Designing a helical minibinder against a bacterial HTH domain protein

A patch of aromatic and aliphatic side chains, with polar and charged groups scattered around it, poses a double problem: a binder has to cover the greasy surface closely without stranding those groups away from water. The target here, a bacterial HTH cro/C1-type domain-containing protein, presents such a patch. All structures are computed, and every statement about binding is a prediction drawn from a modelled interface rather than a measurement.

Target sequence: MKYDFKAFGQAIKEARKAKGISRNQLADRLNIAPRYIASIENSGQHPSLQIFYELVTFLDISVDQFFFPVKTPDKTTQRRQLDELLNGVDETDLVIVTDTVKGIQKAKEAREAREAGE

Starting binder sequence: SSFAERLIRALLERLDELKGIASPEEIEEMRSFLEAALNSENPEEIAKVVAAYFMSLSPEFFRRALEEARRAS

Computed backbone of the complex, before any changes:
């Protein structure tokens, strides 16, 4: 069964637009047809491994969101992504982040206790 | 060897399982890419991208390679 690449295509489109480049400019950089990029972005066309790697690398796309299950990807990978996000958060807002994490843990503990009671 | 290297190696050893999903030409491109990745200065970063690709292409194939890489630790 073939996985649907539409989520990756959406991420490509968003990252390309954020960098302010056109499909033609991206296609020229990767030495491929602009139509191929359009197929990847809009139709979920499955790219080759080489093109996938080049897209991810050139556009600085984090692949962790497409690969890791909700729990336990490589702990180091999750920590790196979190650290990068936190670098953009000032000290005042870190309190909000901390409280959010505490809330997630409380909700998880309550859910697990309820399920174990069944 | 690192978990990244073991995962890439497990994928390499199993590429022929992708017959019927990927063309022989695509499988040879994958082989060349993965061999180069093992010789790179940062196989850990490449392994993450590779893992995302193969999980998207064939979750069953990727799961088998992942389990093999985890057992070899």

The target's helices supply L49, Q50, F52, Y53, V56, D64, F66 and F67 to the site, and its loops add Y3, D4, F5, H46, P47, S48 and V63. The binder meets it mainly with helix 3, supported by helices 2 and 4. Both chains have a Y53, so keep track of which is meant. Edits always refer to the binder, and each candidate is built on and compared with the running best, initially the starting design.

The first candidate, Y53V, is expected to be a much weaker binder. The binder's tyrosine, on helix 3, lies against target F5, H46, S48, L49 and F52, and hydrogen-bonds to H46 and the backbone of P47 and L49. With valine, no reliable binding arrangement emerges. A short, branched side chain probably cannot replace either the ring's reach or its hydroxyl.

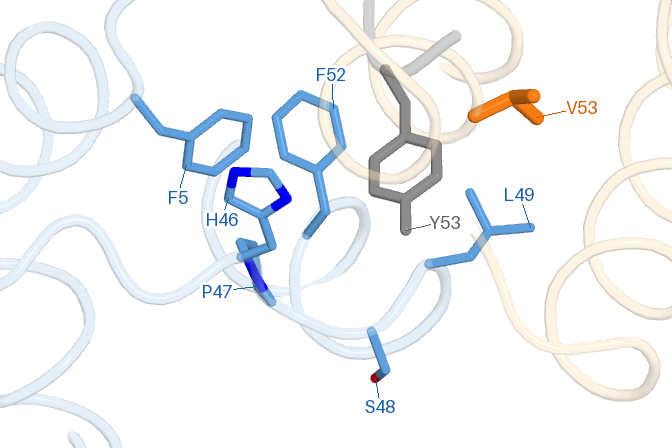
Binder edit Y53V near target F5, H46, P47, S48, L49 and F52, with the old side chain gray, the new one orange and target residues blue. The close-ups each come from a single predicted structure, whose polar contacts are dashed; the description keeps to bonds found in a majority of the models.

With F33L, on helix 2, the modelled interaction gets weaker. Phenylalanine spans target L49, Q50 and Y53, whereas leucine reaches only L49 and Q50. Binder V50 picks up target L49, but contacts with target H46 and F67 lapse. Being hydrophobic seems insufficient here without the reach to the target's tyrosine.

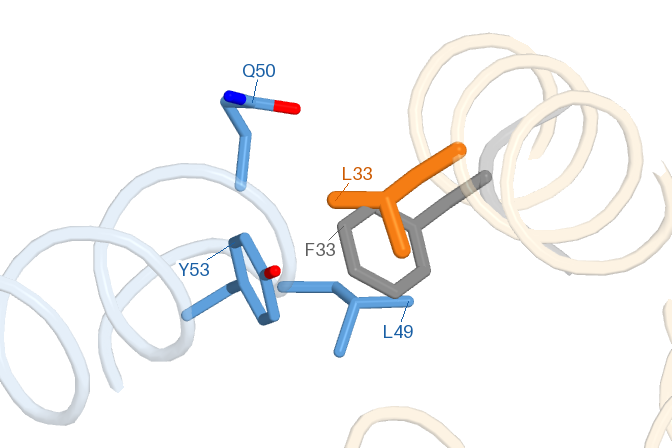
Binder edit F33L beside target L49, Q50 and Y53.

K48E, on helix 3, leaves the predicted stability about the same. Lysine sits near the target's positive R80, while glutamate touches target V63 and sits near the negative D64. One like-charge pairing replaces another, which may be why little changes. The edit is not kept.

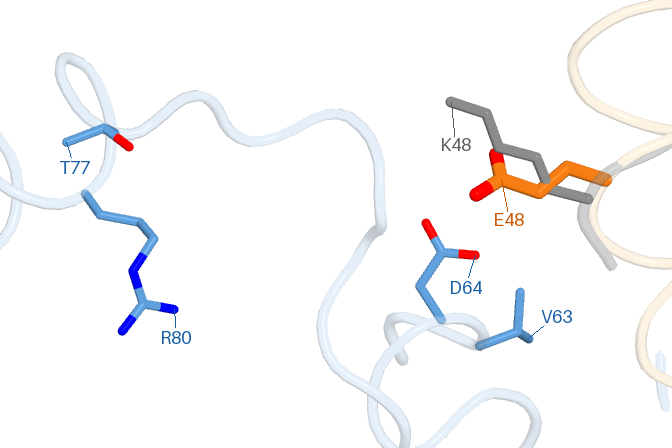
Binder edit K48E among target V63, D64, T77 and R80.

I46W is predicted to destabilize the complex. This helix 3 isoleucine rests against target Y53, which tryptophan only grazes. The binder shifts, losing the contacts of its Y53 with target F5 and its F62 with target F67. The larger ring apparently disturbs the fit instead of adding useful surface.

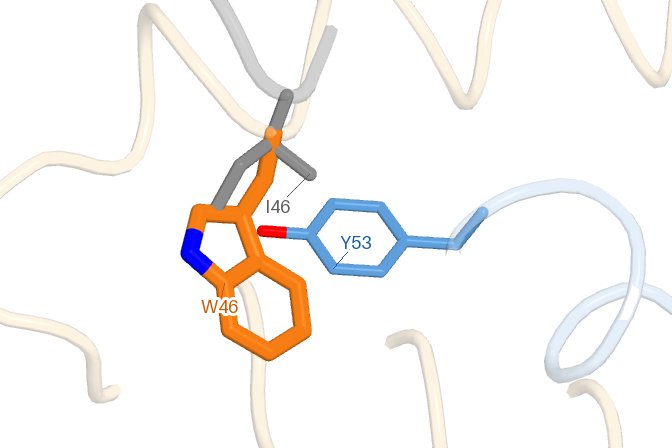
Binder edit I46W next to target Y53.

Y53E makes the modelled interaction much weaker. The tyrosine's contacts around target F5, L49 and F52 give way to a complex that cannot be placed with confidence. Glutamate is polar, but it lacks the ring, and burying its charge among these residues is likely costly.

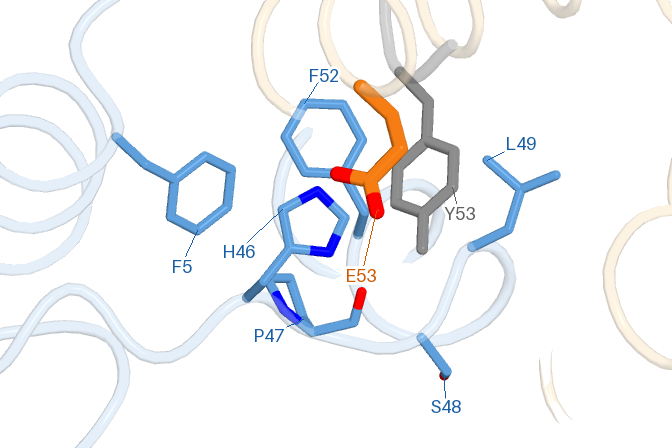
Binder edit Y53E with target F5, H46, P47, S48, L49 and F52.

M55H, also on helix 3, is predicted to stabilize the complex. Methionine leans on target F67, while histidine only brushes target Y3 and F66. Binder A47 and K48 now meet F67, although binder F62 leaves it and binder Y53 loses its hydrogen bond to target H46. These contacts do not clearly explain the gain. The candidate becomes the running best, so H55 is carried forward.

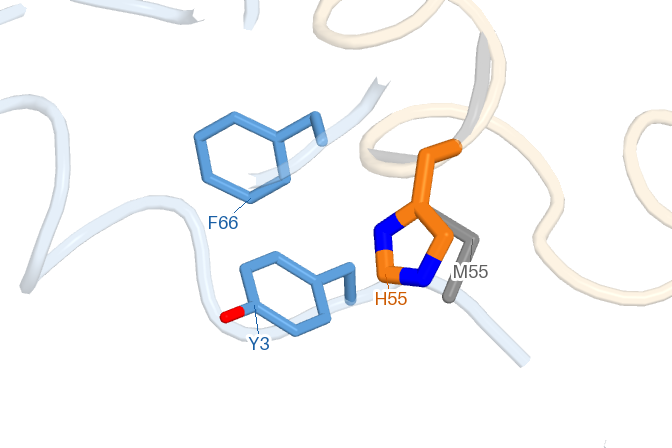
Binder edit M55H near target Y3 and F66, with the old binder laid onto the new pose.

K48F gives a candidate expected to bind much more weakly. In the running best, the lysine forms a salt bridge with target D64 and contacts target F67 and F68. Phenylalanine instead lies against V63 and D64, and the binder moves, pulling its A52 off target F52. Since glutamate was tolerated earlier, a rigid ring crowding the acidic group may matter more than the missing positive charge.

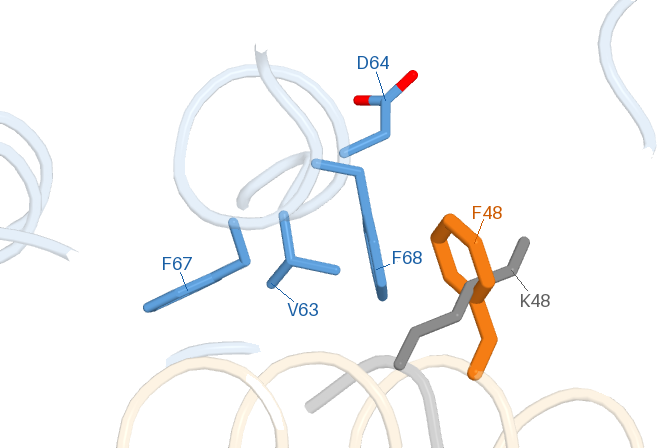
Binder edit K48F among target V63, D64, F67 and F68.

Y53E, now combined with H55, is again predicted to destabilize the complex severely. Glutamate keeps contact with target L49 and F52 but loses H46, S48 and the tyrosine's backbone hydrogen bonds. Binder E29 gains a hydrogen bond to the target's L49 backbone, evidently too little to replace what the tyrosine provides.

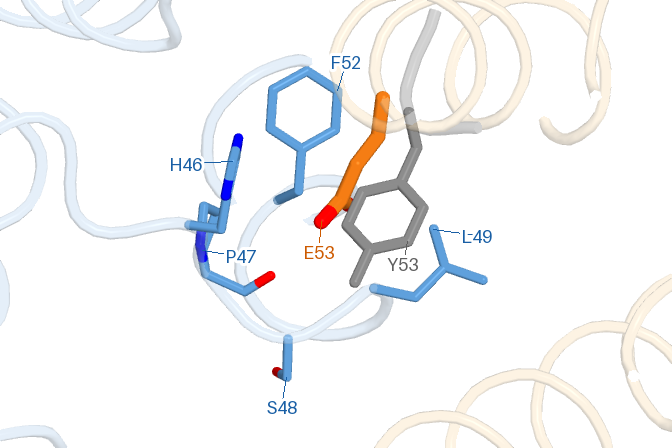
Binder edit Y53E beside target H46, P47, S48, L49 and F52.

After F33T, the modelled interaction is far weaker. Threonine holds only target L49, giving up Q50 and Y53. From phenylalanine to leucine to this small, polar residue, coverage shrinks and the prediction worsens, suggesting that the position needs a broad nonpolar face.

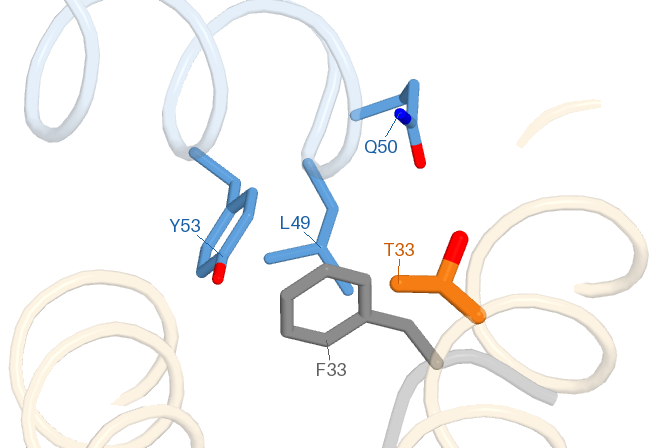
Binder edit F33T facing target L49, Q50 and Y53.

V49I is expected to bind about as well as the running best. Both side chains nestle against target F52, Y53 and V56 from helix 3, so the extra carbon finds no new partner. The salt bridge from binder K48 to target D64 disappears without an evident net cost. Valine stays.

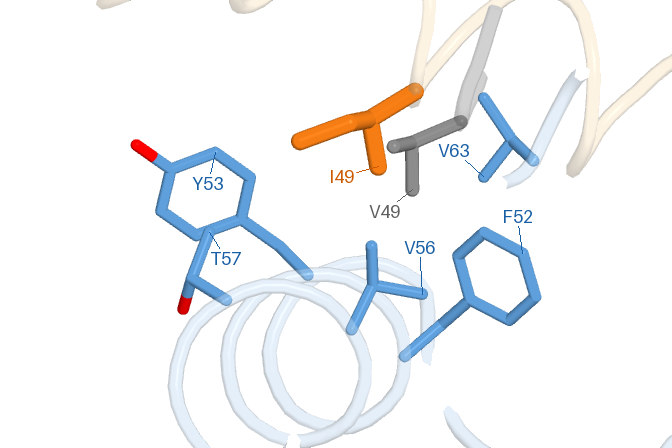
Binder edit V49I near target F52, Y53, V56, T57 and V63.

With S56I, the modelled interaction gets stronger. This helix 3 serine touches target Y3 and F5 and hydrogen-bonds to H46. Isoleucine gives up that bond but fits against the target's F5, F52 and F66, while binder I21 takes over Y3 and binder Y53 settles against target P47. Burying a nonpolar side chain among these rings plausibly outweighs the lost bond. The running best now carries H55 and I56.

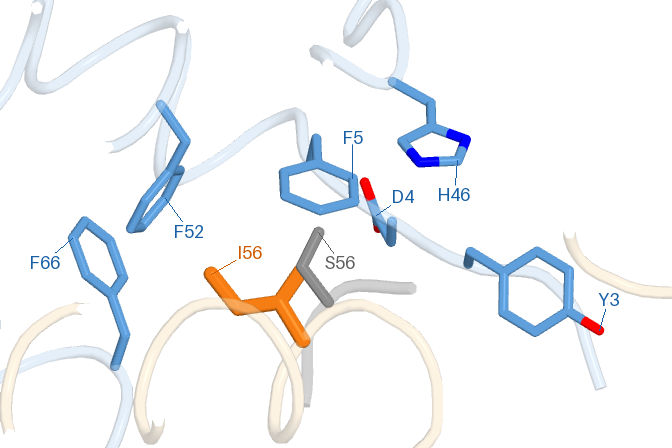
Binder edit S56I among target Y3, D4, F5, H46, F52 and F66.

A36N makes no appreciable difference to predicted binding. Neither alanine nor asparagine at this helix 2 position has a lasting contact with the target, so the new amide presumably has little to act on. It is not retained.

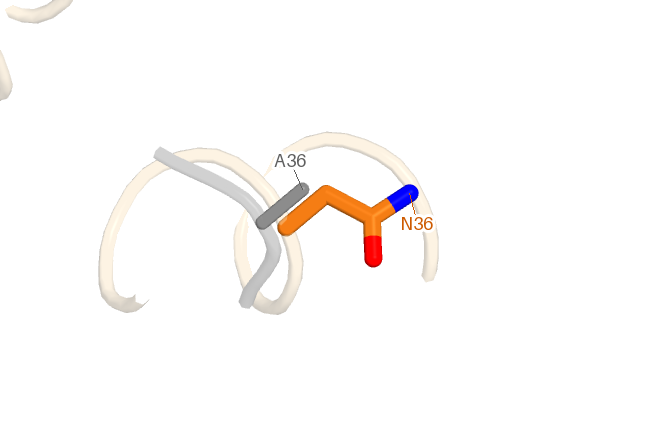
Binder edit A36N, with no target residue close enough to draw.

V49I, tried alongside I56, again leaves the modelled interaction essentially unchanged. Isoleucine meets the same target F52, Y53 and V56 as valine. The position seems to accept either branched side chain, and valine remains.

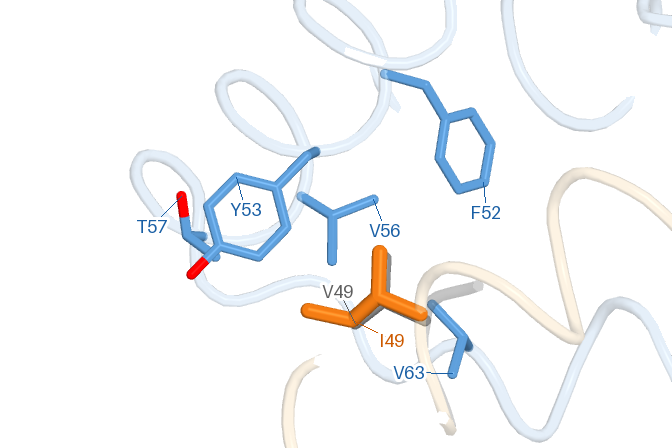
Binder edit V49I with target F52, Y53, V56, T57 and V63.

S58Y, in the loop after helix 3, is expected to be a weaker binder. Serine has no persistent target contact, and tyrosine merely skims target H46. Meanwhile binder Y53 loses target F5 and P47, so the added ring may unsettle more valuable neighboring contacts.

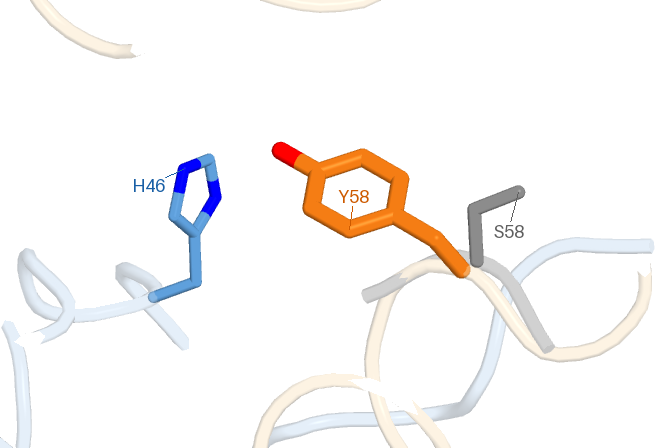
Binder edit S58Y next to target H46.

For R14G, on helix 1, predicted stability holds roughly steady. Neither residue engages the target consistently, which probably explains the indifference, though glycine generally makes helices less stable. Arginine is kept.

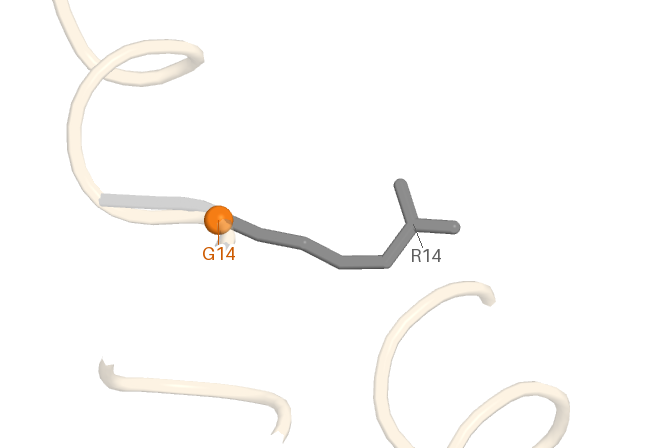
Binder edit R14G, with the old binder laid onto the new pose and no target residue near enough to draw.

F62I, on helix 4, weakens the modelled interaction. Both residues make only glancing contact with target F67, yet binder M30 and F54 lose hold of target L49. The phenylalanine may support the binder's own helical packing, an effect the direct contacts cannot establish.

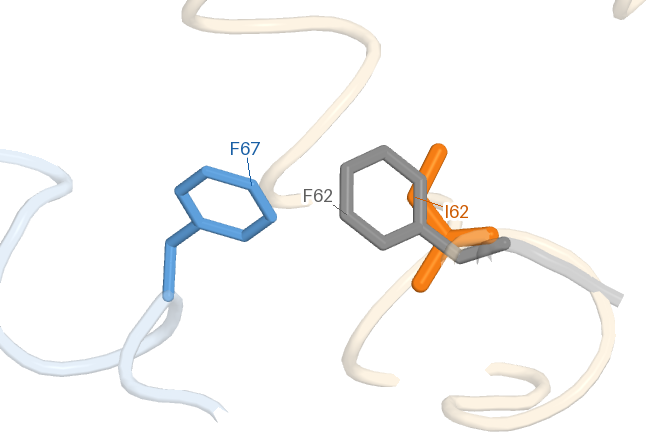
Binder edit F62I near target F67, with the old binder laid onto the new pose.

The best design overall combines M55H and S56I and is expected to be a much stronger binder than the start. In its confidently predicted interface, H55 hydrogen-bonds to the target's F66 backbone and rests on F67, and binder Y53 again hydrogen-bonds to target H46.

Final binder sequence: SSFAERLIRALLERLDELKGIASPEEIEEMRSFLEAALNSENPEEIAKVVAAYFHILSPEFFRRALEEARRAS

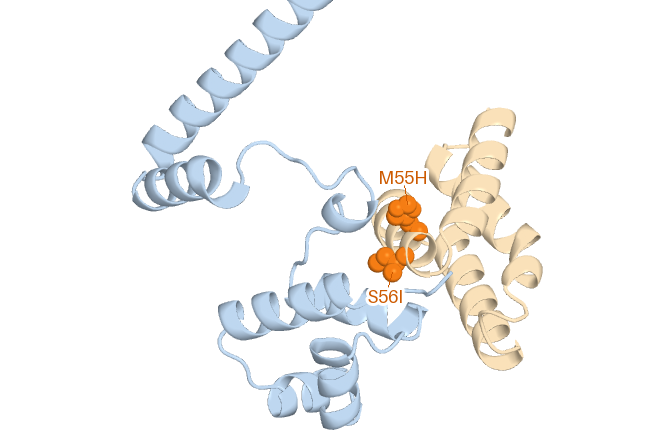
The final complex, with the target pale blue, the binder pale orange and the side chains that differ from the start as orange spheres.

The predictions favor a binder whose helix 3 lays a close-fitting, largely nonpolar surface across this site. They favor tyrosine at binder position 53, combining ring contacts with hydrogen bonds around target H46 and P47, and phenylalanine at 33, spanning target L49, Q50 and Y53. Isoleucine at 56 suits the target's F5, F52 and F66, histidine is preferred to methionine at 55, and valine or isoleucine serves at 49. Lysine at 48 can pair with target D64, although that bridge appears dispensable. The predictions argue against small or charged replacements at 53, smaller residues at 33, isoleucine in place of F62, and bulky rings at 46, 48 or 58, where added size appears to disturb the existing fit.